Tuning a nanobody against a bacterial monooxygenase

The surface this nanobody covered on its target, a bacterial antibiotic biosynthesis monooxygenase, was built mostly from helices, with contributions from strands and loops. Aromatic and aliphatic side chains made up much of it, interspersed with polar and charged ones. All the structures and outcomes described here were predicted by a model, and none was measured in an experiment.

Target sequence: MDIYHVWCNLKPGVDDTEFADSAHAYLQHLCEEGSLANYRLTRRKLGLGHPNLPEWNILLEFEDMTQMDQAFSSVASRADPVESFHYAVNSKVQDVFFALYRDFPDAFRERGEERF

Starting nanobody: QVQLVETGGGLVQPGGSLRLSCTASGFTITDYYMRWVRQAPGKGLEWLSGILGERGDTTYADSVKGRFTISRDNAKNTLYLQMNSLQPDDTAVYFCAALLLVFFENVPPDEPLDYWGQGTQVTVSS

Predicted structure:
Amino acid sequence: MDIYHVWCNLKPGVDDTEFADSAHAYLQHLCEEGSLANYRLTRRKLGLGHPNLPEWNILLEFEDMTQMDQAFSSVASRADPVESFHYAVNSKVQDVFFALYRDFPDAFRERGEERF
Amino acid sequence: QVQLVETGGGLVQPGGSLRLSCTASGFTITDYYMRWVRQAPGKGLEWLSGILGERGDTTYADSVKGRFTISRDNAKNTLYLQMNSLQPDDTAVYFCAALLLVFFENVPPDEPLDYWGQGTQVTVSS
Repeated sequence: MDIYHVWCNLKPGVDDTEFADSAHAYLQHLCEEGSLANYRLTRRKLGLGHPNLPEWNILLEFEDMTQMDQAFSSVASRADPVESFHYAVNSKVQDVFFALYRDFPDAFRERGEERF
Repeated sequence: QVQLVETGGGLVQPGGSLRLSCTASGFTITDYYMRWVRQAPGKGLEWLSGILGERGDTTYADSVKGRFTISRDNAKNTLYLQMNSLQPDDTAVYFCAALLLVFFENVPPDEPLDYWGQGTQVTVSS
């Protein structure tokens, strides 16, 4: 799978359960339309971690890059209902950054023979 | 004005090669997820390859891995697709596309998040 990690903080005064409800609604909609395979909404525990990491870590799981392209294209369309779901989330967050990861090992890294 | 212009399509025999070019104007290609997508006759869009980030990390669909190579020239603001070992089922319109990766960020509602070229025809026939 291809795993898109998002880190963010909430804007001052944003209620954490309201953010979580909005994030679940957004990501569940993407799952229902087939653009997202699964997700996890997670929050930093005990303040433990590197001080530069924001409080929230959200994992977006895509079956492959084709599904990921569909999801980002859906957001890029600026069409409802996705635009309204996206606004409900992006209006609440700050300090957003991301990285793309994939499952390892993958089909292109086989065990056994080294190639030079 | 934002524009993507593909060139390099045409007719090629099976086993042949083509190099597609996509020149961008009005934006910097390193700020976007740049990709090649194709549409075969009577089929939907098929994502082929993408290149992202300052380092230019690349990824490929299984159907083209080992045969196609995505690259870019940042100084010319140009994206490339080298296509080798072409087969008749590679016949399609090939699109260059740019996508700003936005899931949680706010972007002004009048700003487009993606741009597409007009496409270039590739025909592989014996």

Residues are numbered sequentially along each chain, without an antibody numbering scheme. At the start, the binder's long CDR3 loop supplied most of the interface, while CDR1, CDR2 and framework residues gathered around target M65 and D69. Each round made one or more changes to the best binder so far, called the parent.

Round 1 tried R35D+F103Y. Binder R35, in CDR1, had formed a salt bridge with target D69 and a hydrogen bond to S73, while F103, in CDR3, had nestled among target Y26, L30, L60, A71, F72 and V75. With both changes in place, the binder was predicted to underperform the parent. It could not be placed on the target with confidence. An acid facing D69 and a hydroxyl in a greasy pocket were both plausible liabilities, but the round did not separate them.

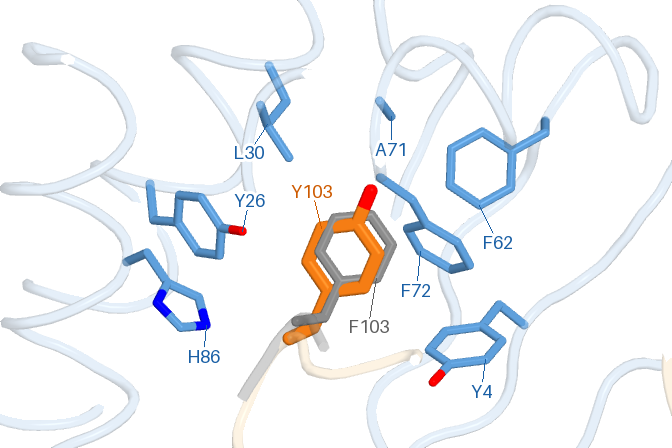
F103Y is shown with the old side chain in gray, the new one in orange and target residues, including Y26, F72 and H86, in blue. Dashes in these pictures mark polar contacts in a single prediction; the text follows the consensus of the predictions, so the two can differ.

Round 2 made F103M alone, replacing the ring in that same pocket, where the residue also made backbone hydrogen bonds to target Y26 and H86. The variant was a far better binder in the prediction and became the parent. Methionine kept those bonds and all the packing except that with L30. Binder F104 gained contact with target Y26, although R35 lost its packing on D69 and its bond to S73. A flexible, unbranched side chain probably fitted the pocket more comfortably than a rigid ring.

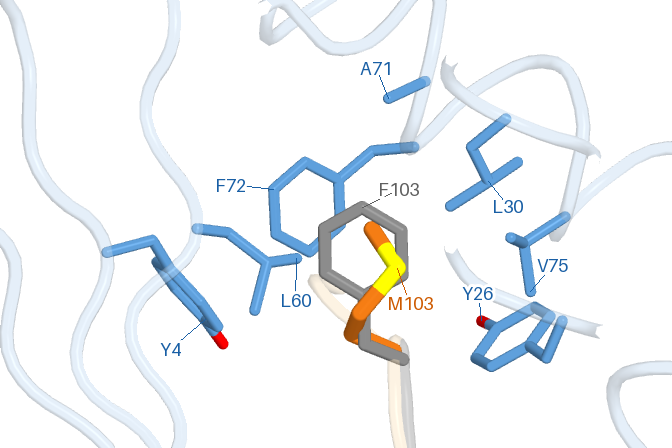
F103M is shown among target Y26, L30, L60, A71, F72 and V75.

Round 3 moved next door with V102I. The valine had only grazed target F72, V75 and H86. With isoleucine introduced, predicted affinity fell, and the parent stayed. The new side chain grazed the same residues, so local contacts did not explain the loss. Farther away, binder K65 came near target R102, a possible source of repulsion.

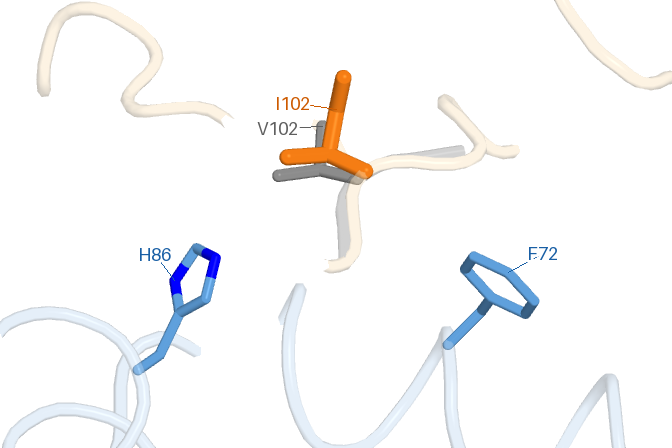
V102I is shown beside target F72 and H86.

Round 4 tested E105W in CDR3, where the glutamate had rested against target V96 and made a backbone hydrogen bond to H86. Predicted affinity went down sharply, and the change was dropped. No reliable arrangement of the complex emerged, leaving the indole's bulk and the lost charge as possible causes.

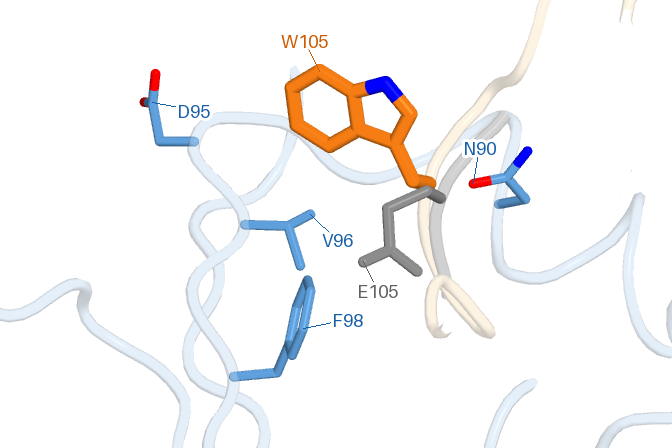
E105W is shown near target N90, D95, V96 and F98.

Round 5 combined Y33F+L101H+N106P. Binder Y33, in CDR1, had lightly touched target M65 and D69. In CDR3, L101 had packed against target F72 and F98, and N106 against target N90. Following these changes, the modelled complex was less stable, so the parent stood. F33 had no steady contact, H101 kept the leucine's partners, and P106 only brushed N90. Binder M103 also lost its packing on target Y26, and V107 its backbone bond to target R78. The loop may have shifted, though no single change could be blamed.

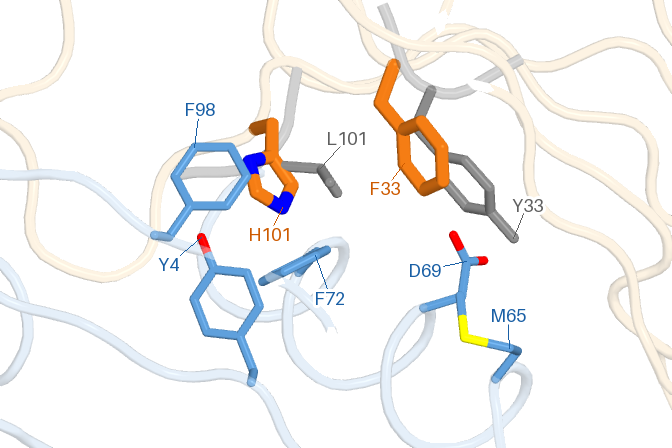
L101H and Y33F are shown with target M65, D69, F72 and F98.

Round 6 tried E105F, again replacing the glutamate that met target V96 and H86. With phenylalanine in place, the binder was predicted to fall far short of the parent and was set aside. Its position on the target was uncertain. Neither aromatic residue had substituted for glutamate, suggesting that extra hydrophobic bulk did not suit this spot.

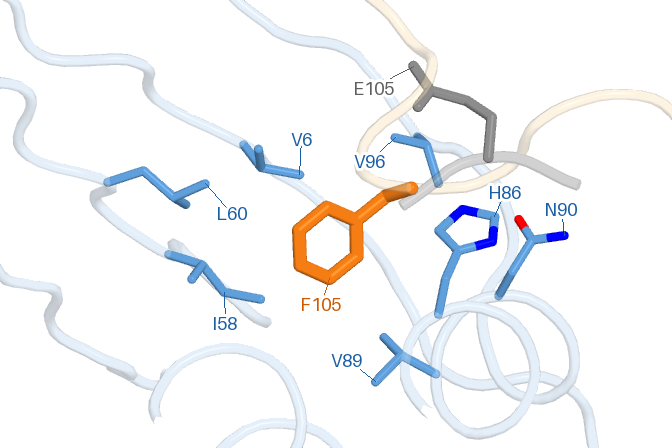
E105F is shown with target residues including H86, V89, N90 and V96.

Round 7 paired V102I+N106L, altering the valine that skimmed target F72, V75 and H86 and the asparagine that lay against target N90. The variant was a far worse binder than the parent in the model and was discarded. It gave no trustworthy structure. Since V102I alone had cost less, the leucine probably added to the damage, perhaps by putting a greasy group beside polar N90.

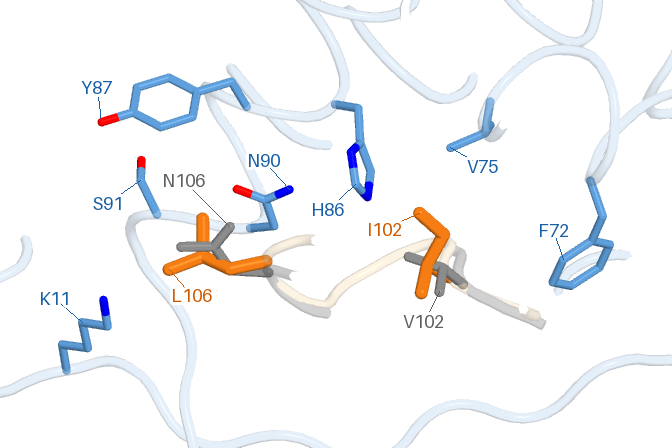
N106L and V102I are shown with target K11, F72, V75, H86 and N90.

Round 8 brought Y33W+V102I+D114Q. All three original residues had made only glancing contacts: Y33 with target M65 and D69, V102 with target F72, V75 and H86, and D114, late in CDR3, with target S73 and A76. With the trio introduced, predicted affinity rose, and all three were carried forward. W33 packed against M65 and hydrogen bonded to D69, as an indole's broad face and NH group allow. Q114 settled against A76, while I102 still made little contact. Because V102I had hurt on its own, the gain probably came from one or both of the others.

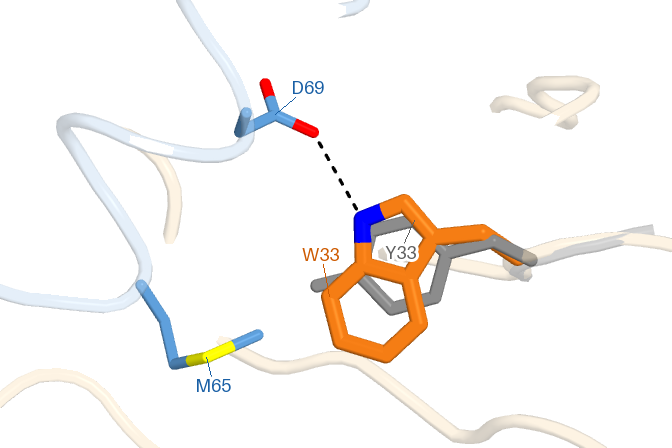
Y33W is shown beside target M65 and D69.

Round 9 made L100A+P112E, at two CDR3 positions that had no lasting contact with the target. Predicted affinity went up, making this the new parent. Neither new residue engaged the target steadily either. Elsewhere, binder W33 gained packing on target M68 but lost its bond to D69, framework W47 gained a backbone bond to target T66, and binder T59 left target M65. An effect on loop shape was possible, but the contacts offered no clear explanation.

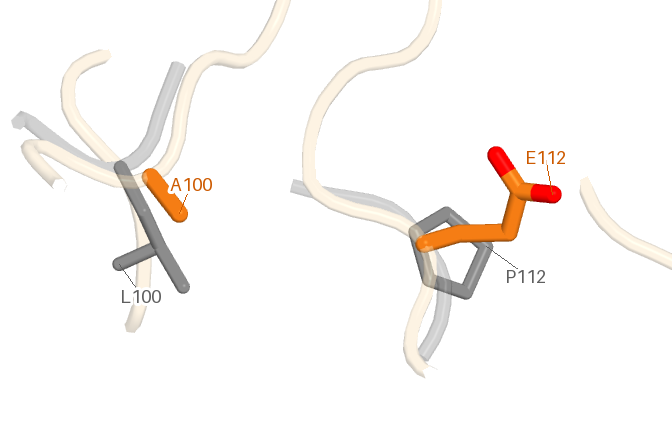
L100A and P112E are shown with no target residue close enough to draw.

Round 10 tested L99G+M103L+L113I, all in CDR3. L99 had leaned on target F72, M103 had occupied the hydrophobic pocket, and L113 had lain against target A76 and R78. Following these changes, the computed complex was much less stable, and the parent was retained. G99 scarcely reached F72. L103 kept the backbone bonds and its packing on target F72 and V75, and reached Y4, but no longer packed against Y26, L60 or A71. I113 kept the same partners as before. Thinner packing at 99 and 103 was a likely cause, although neither change was tested alone.

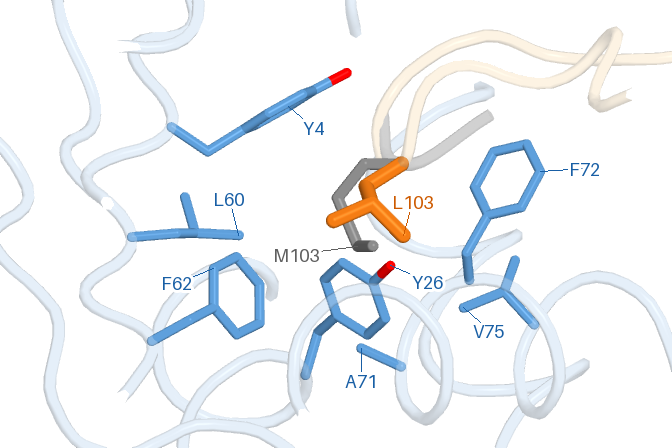
M103L is shown among target Y4, Y26, L60, A71, F72 and V75.

Round 11 tried R35N+E105M+N106Y. In the parent, R35 had bonded to target D69 and S73, E105 had met target H86 and V96, and N106 had touched target N90. With these changes in place, the binder was predicted to underperform the parent badly and was not kept. The model could not settle on a bound structure. Losing the salt bridge may have mattered, but so may either CDR3 change.

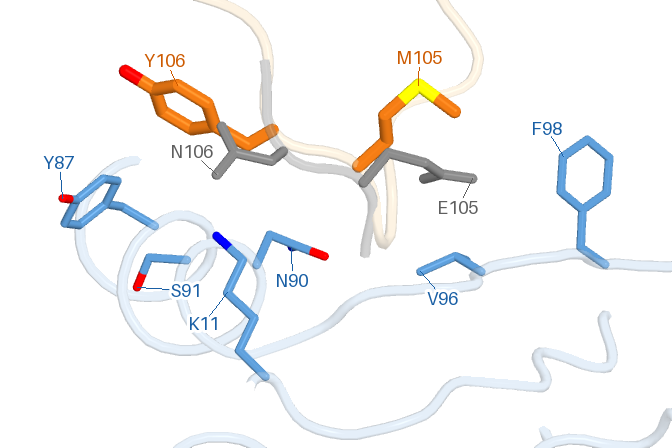
E105M and N106Y are shown near target K11, Y87, N90 and V96.

Round 12 combined L52Y+N106S+P108S. Binder L52, in CDR2, had lacked a steady contact, N106 had packed on target N90, and P108, in CDR3, had made a backbone hydrogen bond to target R78. The variant was a better predicted binder and took over as parent. Y52 just reached target F98, S106 brushed N90, and S108 preserved the bond to R78. The shifts at binder W33, W47 and T59 seen in round 9 reversed, binder K65 packed on target F108, and L101 let go of target F98. The serines may have let the loop sit more easily, but the credit belonged to the set.

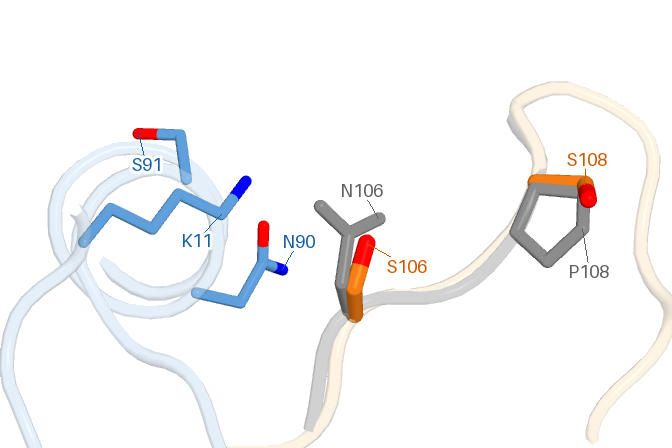
N106S and P108S are shown with target K11, N90 and S91.

Round 13 made S106D alone, replacing the serine that lightly touched target N90. With aspartate introduced, computed affinity fell steeply, so serine stayed. This happened even though D106 formed a salt bridge with target K11 and binder E105 gained a backbone bond to N90. Binder V107 lost its packing on target R78. The new pairing may have tugged the loop out of position, or a second acid beside E105 may have been unfavorable.

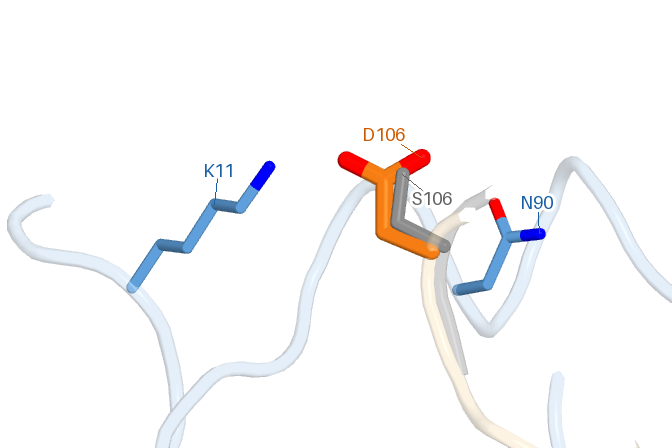
S106D is shown beside target K11 and N90.

Round 14 tried E105D, shortening by one carbon the acid that contacted target V96 and H86. Predicted affinity went down, and glutamate was kept. Aspartate had the same contacts, so they did not account for the difference. The loss was milder than with the aromatic replacements, suggesting that the charge helped and that the longer reach mattered too.

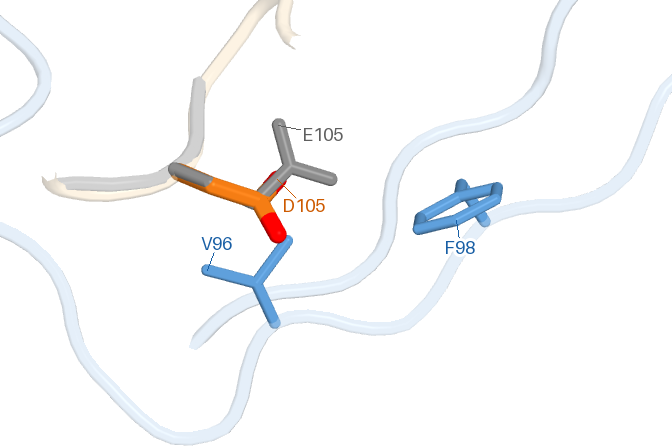
E105D is shown near target V96 and F98.

Round 15 tested E105M by itself, swapping the glutamate at target V96 and H86 for an uncharged side chain of similar length. Following the change, the modelled complex was far less stable, and the parent remained. M105 lost both contacts and made a backbone bond to target N90 instead. Some packing appeared elsewhere, but binder M103 slipped away from target Y26 and A71, and L99 from target S73. Length alone seemed insufficient, and glutamate may have helped hold the loop in register.

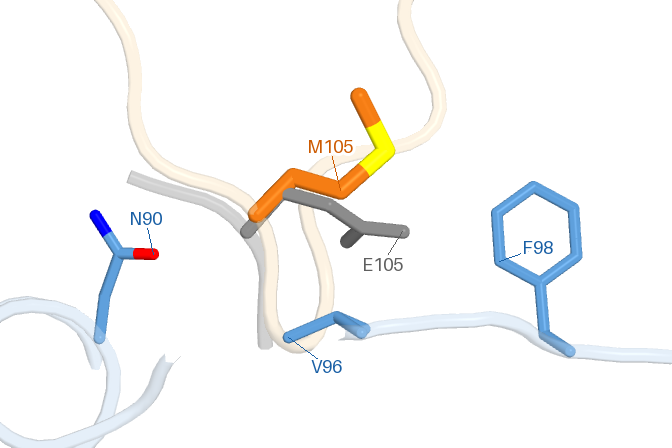
E105M is shown with target N90, V96 and F98.

The best design overall was the one from round 12, carrying Y33W+L52Y+L100A+V102I+F103M+N106S+P108S+P112E+D114Q. It was predicted to bind far better than the starting nanobody, and its interface was modelled with confidence.

Final nanobody: QVQLVETGGGLVQPGGSLRLSCTASGFTITDYWMRWVRQAPGKGLEWLSGIYGERGDTTYADSVKGRFTISRDNAKNTLYLQMNSLQPDDTAVYFCAALALIMFESVSPDEELQYWGQGTQVTVSS

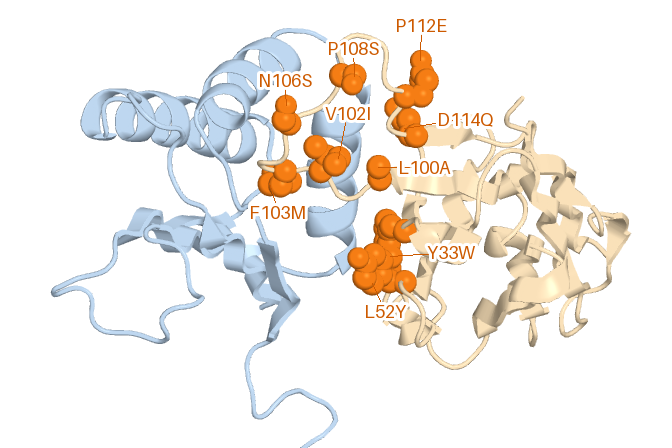
The whole final complex is shown with the target in pale blue, the binder in pale orange and the side chains that differ from the start as orange spheres.

Against this target, the predictions favored a CDR3 that combined hydrophobic packing with backbone hydrogen bonds. Binder position 103 did best with a flexible methionine among target Y26, L60, A71, F72 and V75. Beside it, F104, which was never varied, lay against target V6, Y26, L27, I58 and V89. Binder leucines at 99 and 101 covered target F72, another at 113 covered target A76 and R78, and backbone bonds tied the loop to target Y26, H86 and R78. At binder position 105, glutamate beat every replacement tried.

Outside CDR3, the favored design placed W33, W47 and T59 on target M65 and kept the positive R35 opposite target D69. Tryptophan at 33, serines at 106 and 108, and glutamine at 114 were supported only as parts of combinations. The predictions argued most clearly against aromatic residues or methionine at 105 and aspartate at 106, even with its new salt bridge. More tentatively, since these changes came in groups, they disfavored removing R35, trimming L99 to glycine, placing tyrosine or leucine at 103, and putting proline or a bulky side chain at 106.